# Designing a minibinder for a MerR family regulator

The target is a bacterial MerR family transcriptional regulator.

Target sequence: MDIKAQKEWLRIGQVARRLDISVETIRMYERAGLFIPQRLENGQRVYDEEDVHWLSCIRKLINEQGLNIEGVRRLLSLLPCWELKPCSSESMQSCPAYTGTYKKPCWMMKDELAIECQQADCRTCAVYRSAARCDNLKVLLFRHIAAGSSKA

Starting binder sequence: NMIDILLRLLKKIAEIFYLFPNPDLKIADEAMRIYRDIYRERNKLGDKKIAKKFRRRLRKLKRRVKDNPIKKMLVEYMERIFEEIVKNQ

Co-folded model of the target and the binder:
């Protein structure tokens, strides 16, 4: 059974209507790297319910909480990817996502990550998917500190 | 090096305060100054008087931004990172 063939896909116009934002706004989030669209084999962009939820969260961060695009990138760069997916201690210690040297989330700097991350599909990665479910962004961001404290 | 990583994270968080439209420069400057002062005193944070001063500055900053949930969360994150730095003295 092909799970992609059974999935309900939305087109950008349907997403824009559901979120009450313009198609151009959605495309701006994509160009800014905040959002990774799913593409069919013919290259057409398609969206699922999780994509709609993540786009809603991005809009909220900007329109309601007052961050600009770079602010959203910086906030997302704080995600503790080593807590959200398995990562070897050696890869982690040398990875710019862990050492804190970058100003954007790992899916926007893929070429600079460990080889196993460079070859992975970021759209399906636990890091991106956890951010995209953004219901408890504070909980996600604090996992790094909370995990360290509880293990003491 | 855990303390160096925590200090870089603290810096990244403080820098976000400049990334709001029409940022409150007094707030953003104080966040960065707290980072710089913690960095300067990084080997002395086991001193209870020094640590207490930074806790007080962070609480004051948190009160000044309480009406913005993201800014409040950022100061809370700075507080937790600071405590982790102190713990690793």
């Amino acid at each position: 059974m092909d799970i992609k063939a059974q999935k309900e896909w939305l087109r950008i116009g349907q997403v824009a209507r559901r979120l009450d934002i313009s198609v151009e706004t959605i495309r701006m989030y994509e160009r800014a790297g905040l959002f990774i669209p799913q593409r069919l084999e013919n290259g057409q962009r398609v969206y699922d319910e999780e994509d709609v939820h993540w786009l809603s969260c991005i809009r909220k961060l900007i329109n309601e909480q007052g961050l600009n695009i770079e602010g959203v990138r910086r906030l997302l760069s704080l995600l503790p990817c080593w807590e959200l997916k398995p990562c070897s201690s050696e890869s982690m210690q040398s990875c710019p996502a862990y050492t804190g040297t970058y100003k954007k989330p790992c899916w926007m700097m893929k070429d600079e990550l460990a080889i196993e991350c460079q070859q992975a599909d970021c759209r399906t990665c636990a890091v991106y998917r956890s951010a995209a479910r953004c219901d408890n962004l504070k909980v996600l961001l604090f996992r790094h500190i909370a995990a360290g404290s509880s293990k003491a | 090096n855990m303390i160096d990583i925590l200090l870089r994270l603290l810096k990244k968080i403080a820098e976000i305060f400049y990334l709001f439209p029409n940022p409150d420069l007094k707030i953003a400057d104080e966040a960065m100054r707290i980072y710089r002062d913690i960095y300067r005193e990084r080997n002395k944070l086991g001193d209870k008087k020094i640590a207490k001063k930074f806790r007080r500055r962070l609480r004051k900053l948190k009160r000044r931004v309480k009406d913005n949930p993201i800014k409040k969360m950022l100061v809370e994150y700075m507080e937790r990172i600071f405590e982790e730095i102190v713990k690793n003295q």

All structures and binding effects here are model predictions, and experiments might show something different.

## 1. What does Ile70→Glu do in the binder's helix 4?

This mutant ranks far worse than the parent sequence. Ile70 rests against target Leu61 and Gln65, whereas with glutamate the model finds no reliable placement for the binder. A carboxylate is costly to remove from water, so it probably suits this partly hydrophobic spot poorly. Ile70 stays.

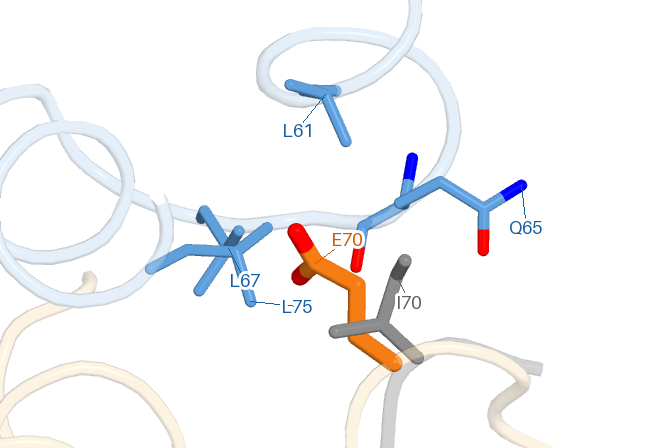
Ile70→Glu is overlaid on the parent's pose near target Leu61, Gln65, Leu67 and Leu75, with the old side chain gray, the new one orange and target residues blue. In every panel, a dashed line is a polar contact in that particular model; only those that persist from model to model count as bonds in the text.

## 2. How does Ile70→Val fare at the same position?

The substitution is predicted to be harmless. Valine, one carbon smaller, still meets target Gln65 but no longer reaches Leu61. Taken with the glutamate mutant, this suggests that nonpolar character matters more here than exact size. With nothing gained, the parent sequence is kept.

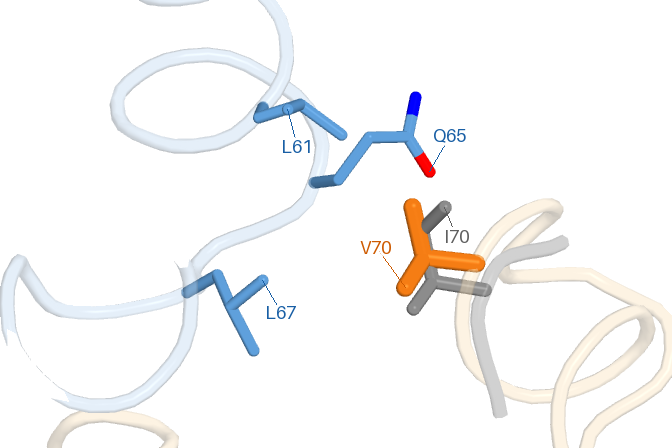
Ile70→Val is shown with target Leu61, Gln65 and Leu67.

## 3. What follows from Ile5→Gly in helix 1?

The ranking is essentially unchanged. Ile5 lies against Tyr98 in a target helix, while glycine has no side chain and makes no lasting contact. That hydrophobic contact appears to contribute little, a reminder that a residue can touch the target without being needed. The substitution is not carried forward.

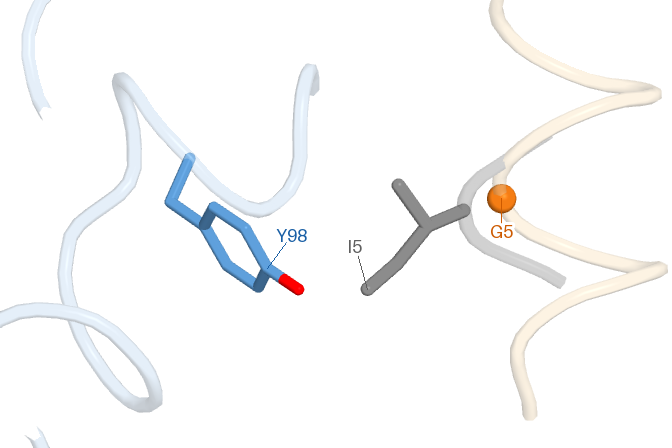
Ile5→Gly is shown beside target Tyr98.

## 4. What happens when Met73→Trp and Leu74→His enter helix 4 together?

The pair brings a large predicted loss. In the parent sequence, Met73 nestles among target Lys138, Leu141 and Phe142, and Leu74 only grazes target Leu75. The mutant has no dependable docked structure.

Tryptophan may be too bulky for the space that flexible methionine fills, or polar histidine may disturb the hydrophobic packing around position 74. Neither can be blamed alone, and both are dropped.

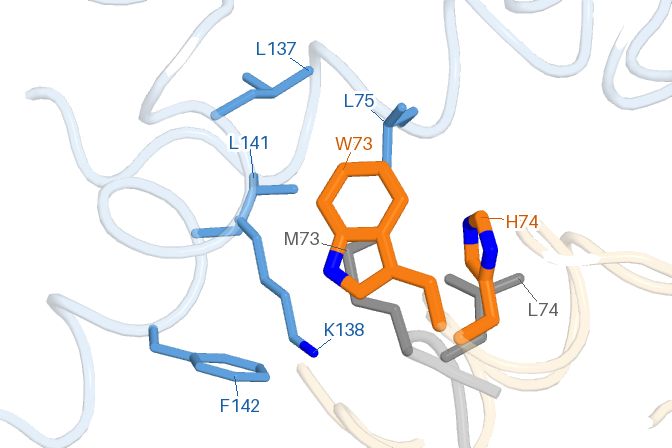
Met73→Trp and Leu74→His are shown with target Leu75, Leu137, Lys138, Leu141 and Phe142.

## 5. What is the effect of Ile16→Lys in helix 1?

It is predicted to be very harmful. Ile16 leans on target Arg74, with the target's Leu67, Leu75 and Leu78 nearby. Once lysine takes its place, the model cannot settle on a binding arrangement. A positive charge among leucines and next to an arginine is a likely cause. The parent sequence keeps isoleucine.

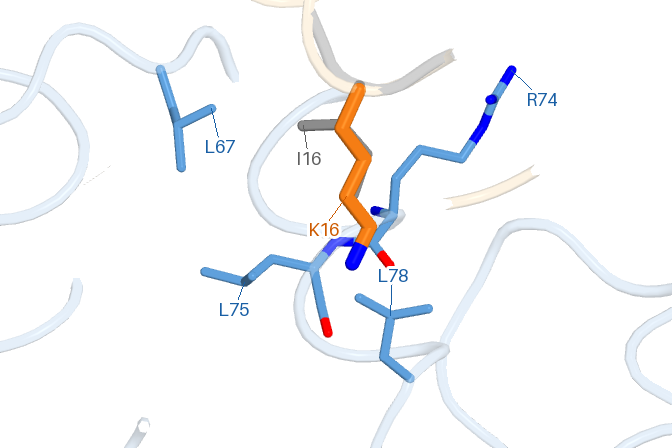
Ile16→Lys is overlaid on the parent's pose near target Leu67, Arg74, Leu75 and Leu78.

## 6. How do Lys12→Trp in helix 1 and Ile81→Thr in helix 4 fare together?

The double mutant ranks worse. Lys12 hydrogen-bonds to the backbones of target Ser77 and Tyr102 and to the Ser77 side chain, while also lying against Leu78 and Gly100. Ile81 makes a hydrophobic contact with target Ile145. The mutant's position on the target is uncertain.

Tryptophan cannot reproduce the bonding of lysine's amino group, and threonine offers less nonpolar surface than isoleucine. Either could account for the result, and neither is adopted.

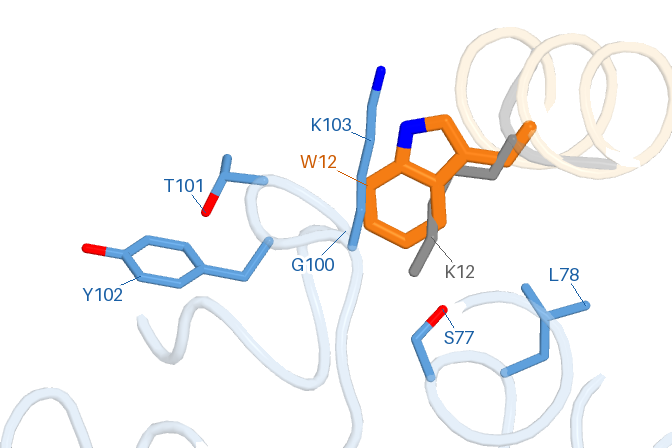
Lys12→Trp is shown with target Ser77, Leu78, Gly100, Thr101, Tyr102 and Lys103.

## 7. What comes of Met73→Phe with Tyr77→Phe in helix 4?

The prediction is neutral. Phe73 meets target Lys138, Leu141 and Phe142, just as methionine does. Phe77 keeps tyrosine's contacts with target Leu141, Phe142 and Ile145, but loses Leu78 and, lacking a hydroxyl, the hydrogen bond to the Leu141 backbone. Elsewhere, a hydrogen bond from the backbone of binder Leu19 to target Asn68 disappears.

This patch seems to need hydrophobic coverage more than that hydroxyl, although opposing effects of the substitutions could be cancelling. The parent sequence stands.

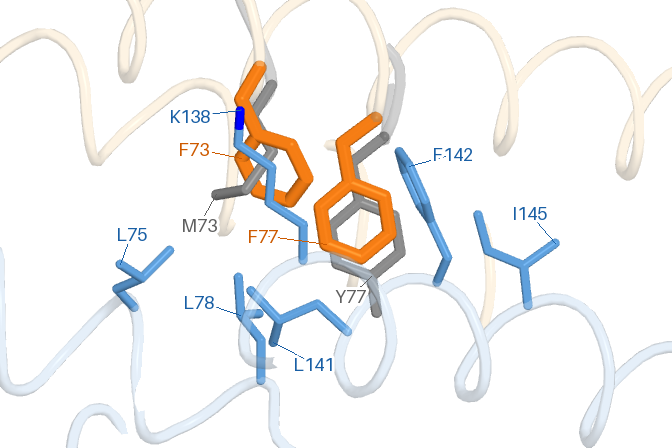
Met73→Phe and Tyr77→Phe are shown with target Leu75, Leu78, Lys138, Leu141, Phe142 and Ile145.

## 8. Where does Glu76→His in helix 4 leave the design?

It leaves the design with a predicted loss. Glu76 forms a salt bridge with target Lys138 and rests against Phe142. Histidine keeps the Phe142 contact but has no negative charge to offer the lysine.

Binder Tyr77 also loses its hydrogen bond to the target's Leu141 backbone. Since mutant 7 tolerates that absence, the missing salt bridge is the likelier explanation. Glu76 is retained.

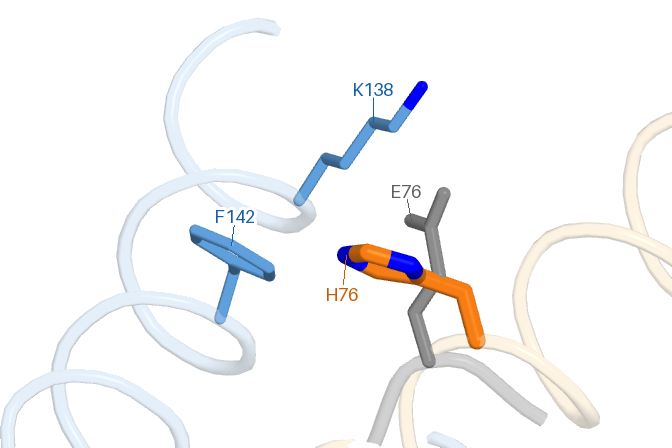
Glu76→His is shown beside target Lys138 and Phe142.

## 9. What do Lys12→Val in helix 1 and Leu74→Ile in helix 4 do as a pair?

Together they are predicted to be harmful. Short, nonpolar valine touches only target Tyr102, giving up lysine's hydrogen bonds and its contacts with Leu78 and Gly100. Ile74 loses the faint contact that leucine has with target Leu75, although binder Met73 now reaches that residue.

Both mutants lacking Lys12 rank worse, which suggests that its hydrogen bonds matter. Each carries a second substitution, however, so lysine's share is not isolated. The parent sequence is unchanged.

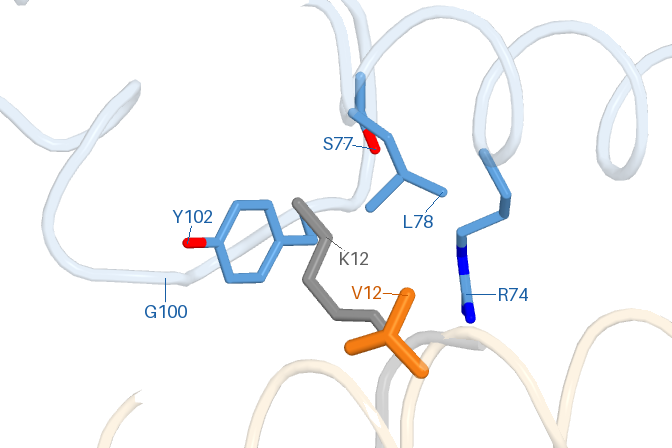
Lys12→Val is shown with target Arg74, Ser77, Leu78, Gly100 and Tyr102.

## 10. What does Arg80→His do in helix 4?

The mutant ranks level with the parent sequence. Arginine and histidine both lie across target Phe142 and Ile145. Position 80 apparently serves to cover this hydrophobic surface, a job that needs no full positive charge. Arg80 remains.

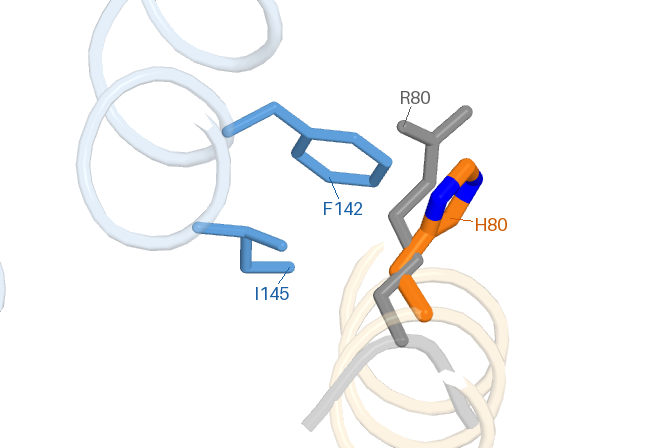
Arg80→His is shown against target Phe142 and Ile145.

## 11. How does Glu76→Tyr in helix 4 compare with the parent sequence?

It ranks worse. The salt bridge to target Lys138 is gone, and the tyrosine only brushes Phe142. Histidine and tyrosine differ in how well they meet Phe142, yet both lack the negative charge and both bring a predicted loss. This strengthens the inference that the charge pair is what counts, and glutamate stays.

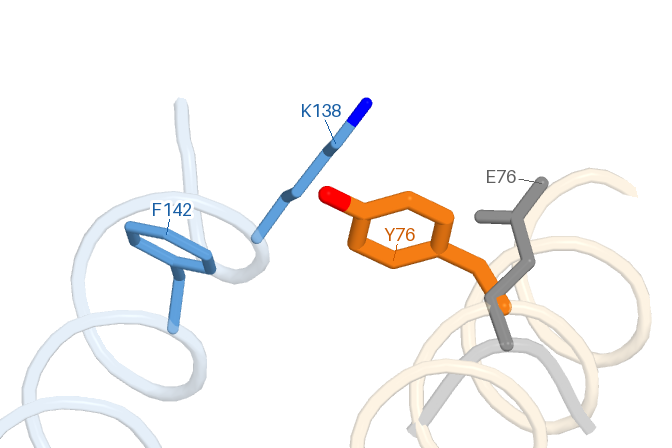
Glu76→Tyr is shown beside target Lys138 and Phe142.

## 12. What is the result of Ile13→Ala in helix 1?

The result is a predicted gain. Ile13 sits against target Leu78, which alanine hardly reaches. Meanwhile, binder Lys12 adds close packing with target Ser77, and binder Ile16 picks up target Leu75. Binder Leu19 loses one backbone hydrogen bond to target Asn68, and binder Tyr77 loses its bond to the Leu141 backbone.

The smaller side chain may let its neighbours settle closer to the target, and alanine also favors helix formation, though the contacts alone do not establish the cause. This mutant becomes the parent sequence.

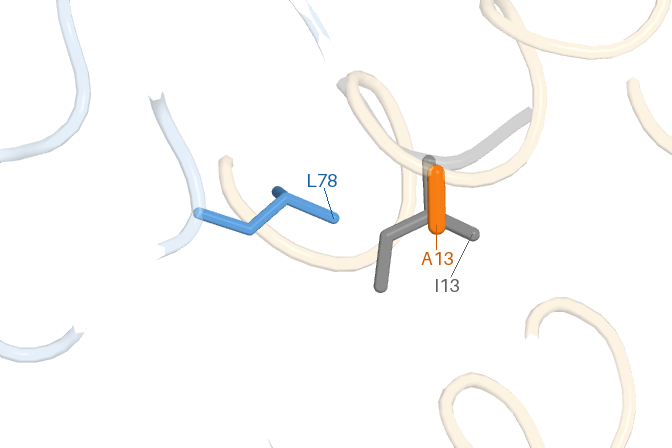
Ile13→Ala is shown beside target Leu78.

## 13. What does Phe20→Tyr do in the loop after helix 1?

This substitution is predicted to be helpful. Both rings lie against Gly66 and Leu67 in a target loop. Elsewhere, binder Arg8 gains a contact with target Gly100, and binder Pro21 eases away from Gly66.

The added hydroxyl shows no hydrogen bond to the target, so the contacts offer no clear explanation. Tyr20 joins Ala13 in the parent sequence.

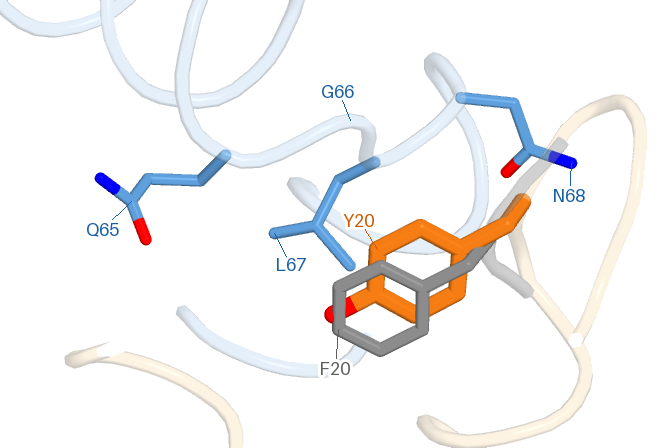
Phe20→Tyr is shown with target Gln65, Gly66, Leu67 and Asn68.

## 14. What happens with Pro21→Lys in that loop and Pro69→Ala at the start of helix 4?

The double mutant ranks better. Pro21 only skims target Gly66 and Asn68. Lys21 rests against target Ile62, hydrogen-bonds to its backbone, and forms a backbone-to-backbone hydrogen bond with Gly66. Where Pro69 simply touches target Gln65, Ala69 hydrogen-bonds to it through its backbone. Binder Tyr20 now reaches Gln65 too.

Proline has no backbone NH to donate and restricts the chain's shape, so replacing it plausibly opens up these bonds. The credit cannot be divided between the substitutions, and both enter the parent sequence.

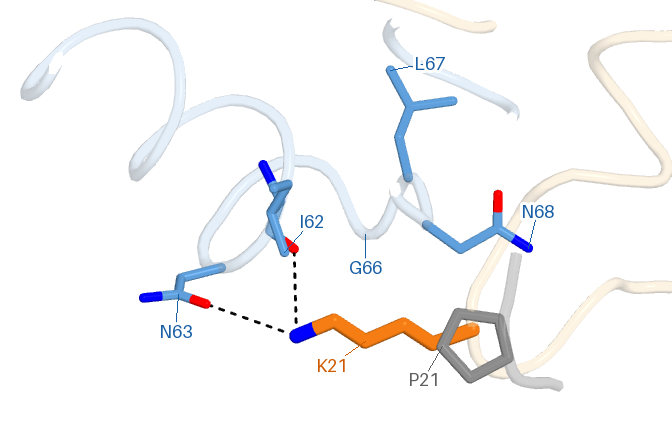
Pro21→Lys is shown with target Ile62, Asn63, Gly66, Leu67 and Asn68.

## 15. What is the effect of Lys11→Glu in helix 1?

No appreciable change is predicted. Neither side chain keeps up a contact with the target, which probably explains why reversing the charge is tolerated. The parent sequence keeps Lys11.

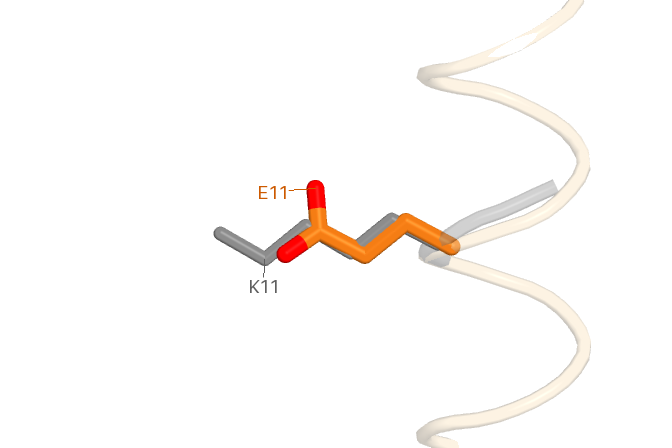
Lys11→Glu is shown with no target residue close enough to draw.

## 16. How does Leu45→Ile fare in a binder loop?

It ranks about the same. Position 45 lies away from the target with either residue, and exchanging these similar hydrophobic side chains presumably disturbs little. Leu45 is kept.

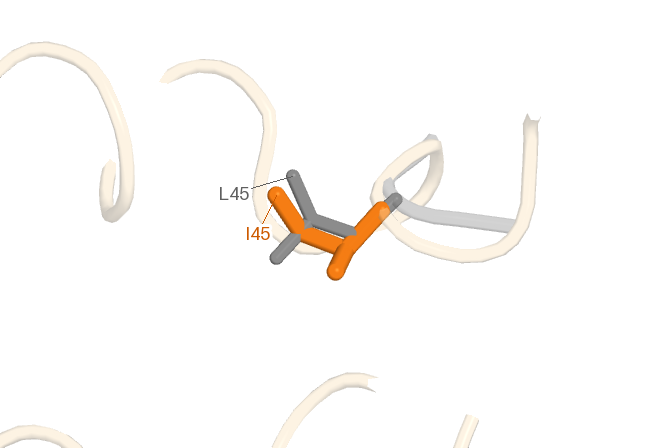
Leu45→Ile is shown with no target residue close enough to draw.

## What the predictions favor

The best design overall is mutant 14, which carries Ile13→Ala, Phe20→Tyr, Pro21→Lys and Pro69→Ala. It ranks far better than the starting binder, and its interface is modelled with confidence.

Final binder sequence: NMIDILLRLLKKAAEIFYLYKNPDLKIADEAMRIYRDIYRERNKLGDKKIAKKFRRRLRKLKRRVKDNAIKKMLVEYMERIFEEIVKNQ

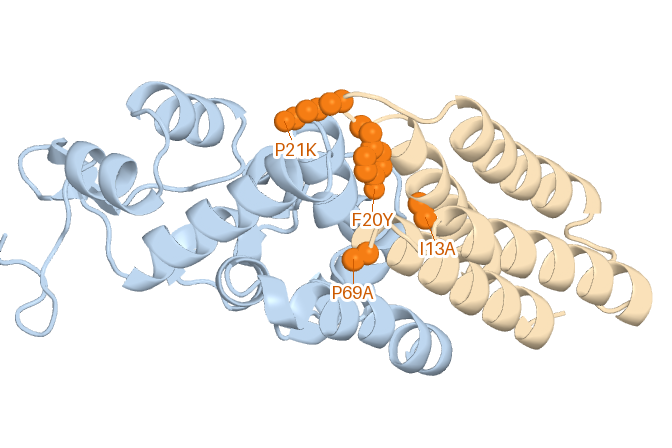
The final complex shows the target in pale blue and the binder in pale orange, with the side chains changed by Ile13→Ala, Phe20→Tyr, Pro21→Lys and Pro69→Ala as orange spheres.

Along helix 1, the predictions favor nonpolar Ile16 against target Arg74 and Leu75, with a small residue at position 13. Lys12 appears worth keeping for its hydrogen bonds to target Ser77 and Tyr102, although it is never changed alone. Binder Glu15 pairs with target Arg74 in the model but is untested.

Around the target's Ile62 to Leu67, they favor tyrosine at binder position 20 and the combination of Lys21 and Ala69, whose backbones can form hydrogen bonds. Position 70 suits a nonpolar residue, either isoleucine or valine.

Along helix 4, they favor hydrophobic coverage of target Leu141, Phe142 and Ile145 by binder positions 73, 77 and 81, together with a negative charge at 76 for target Lys138. Positions 5, 11, 45 and 80 tolerate the substitutions tried.

The changes to avoid, by these predictions, are lysine at 16, glutamate at 70, Trp73 combined with His74, and loss of the Glu76 charge, with caution also warranted in replacing Lys12.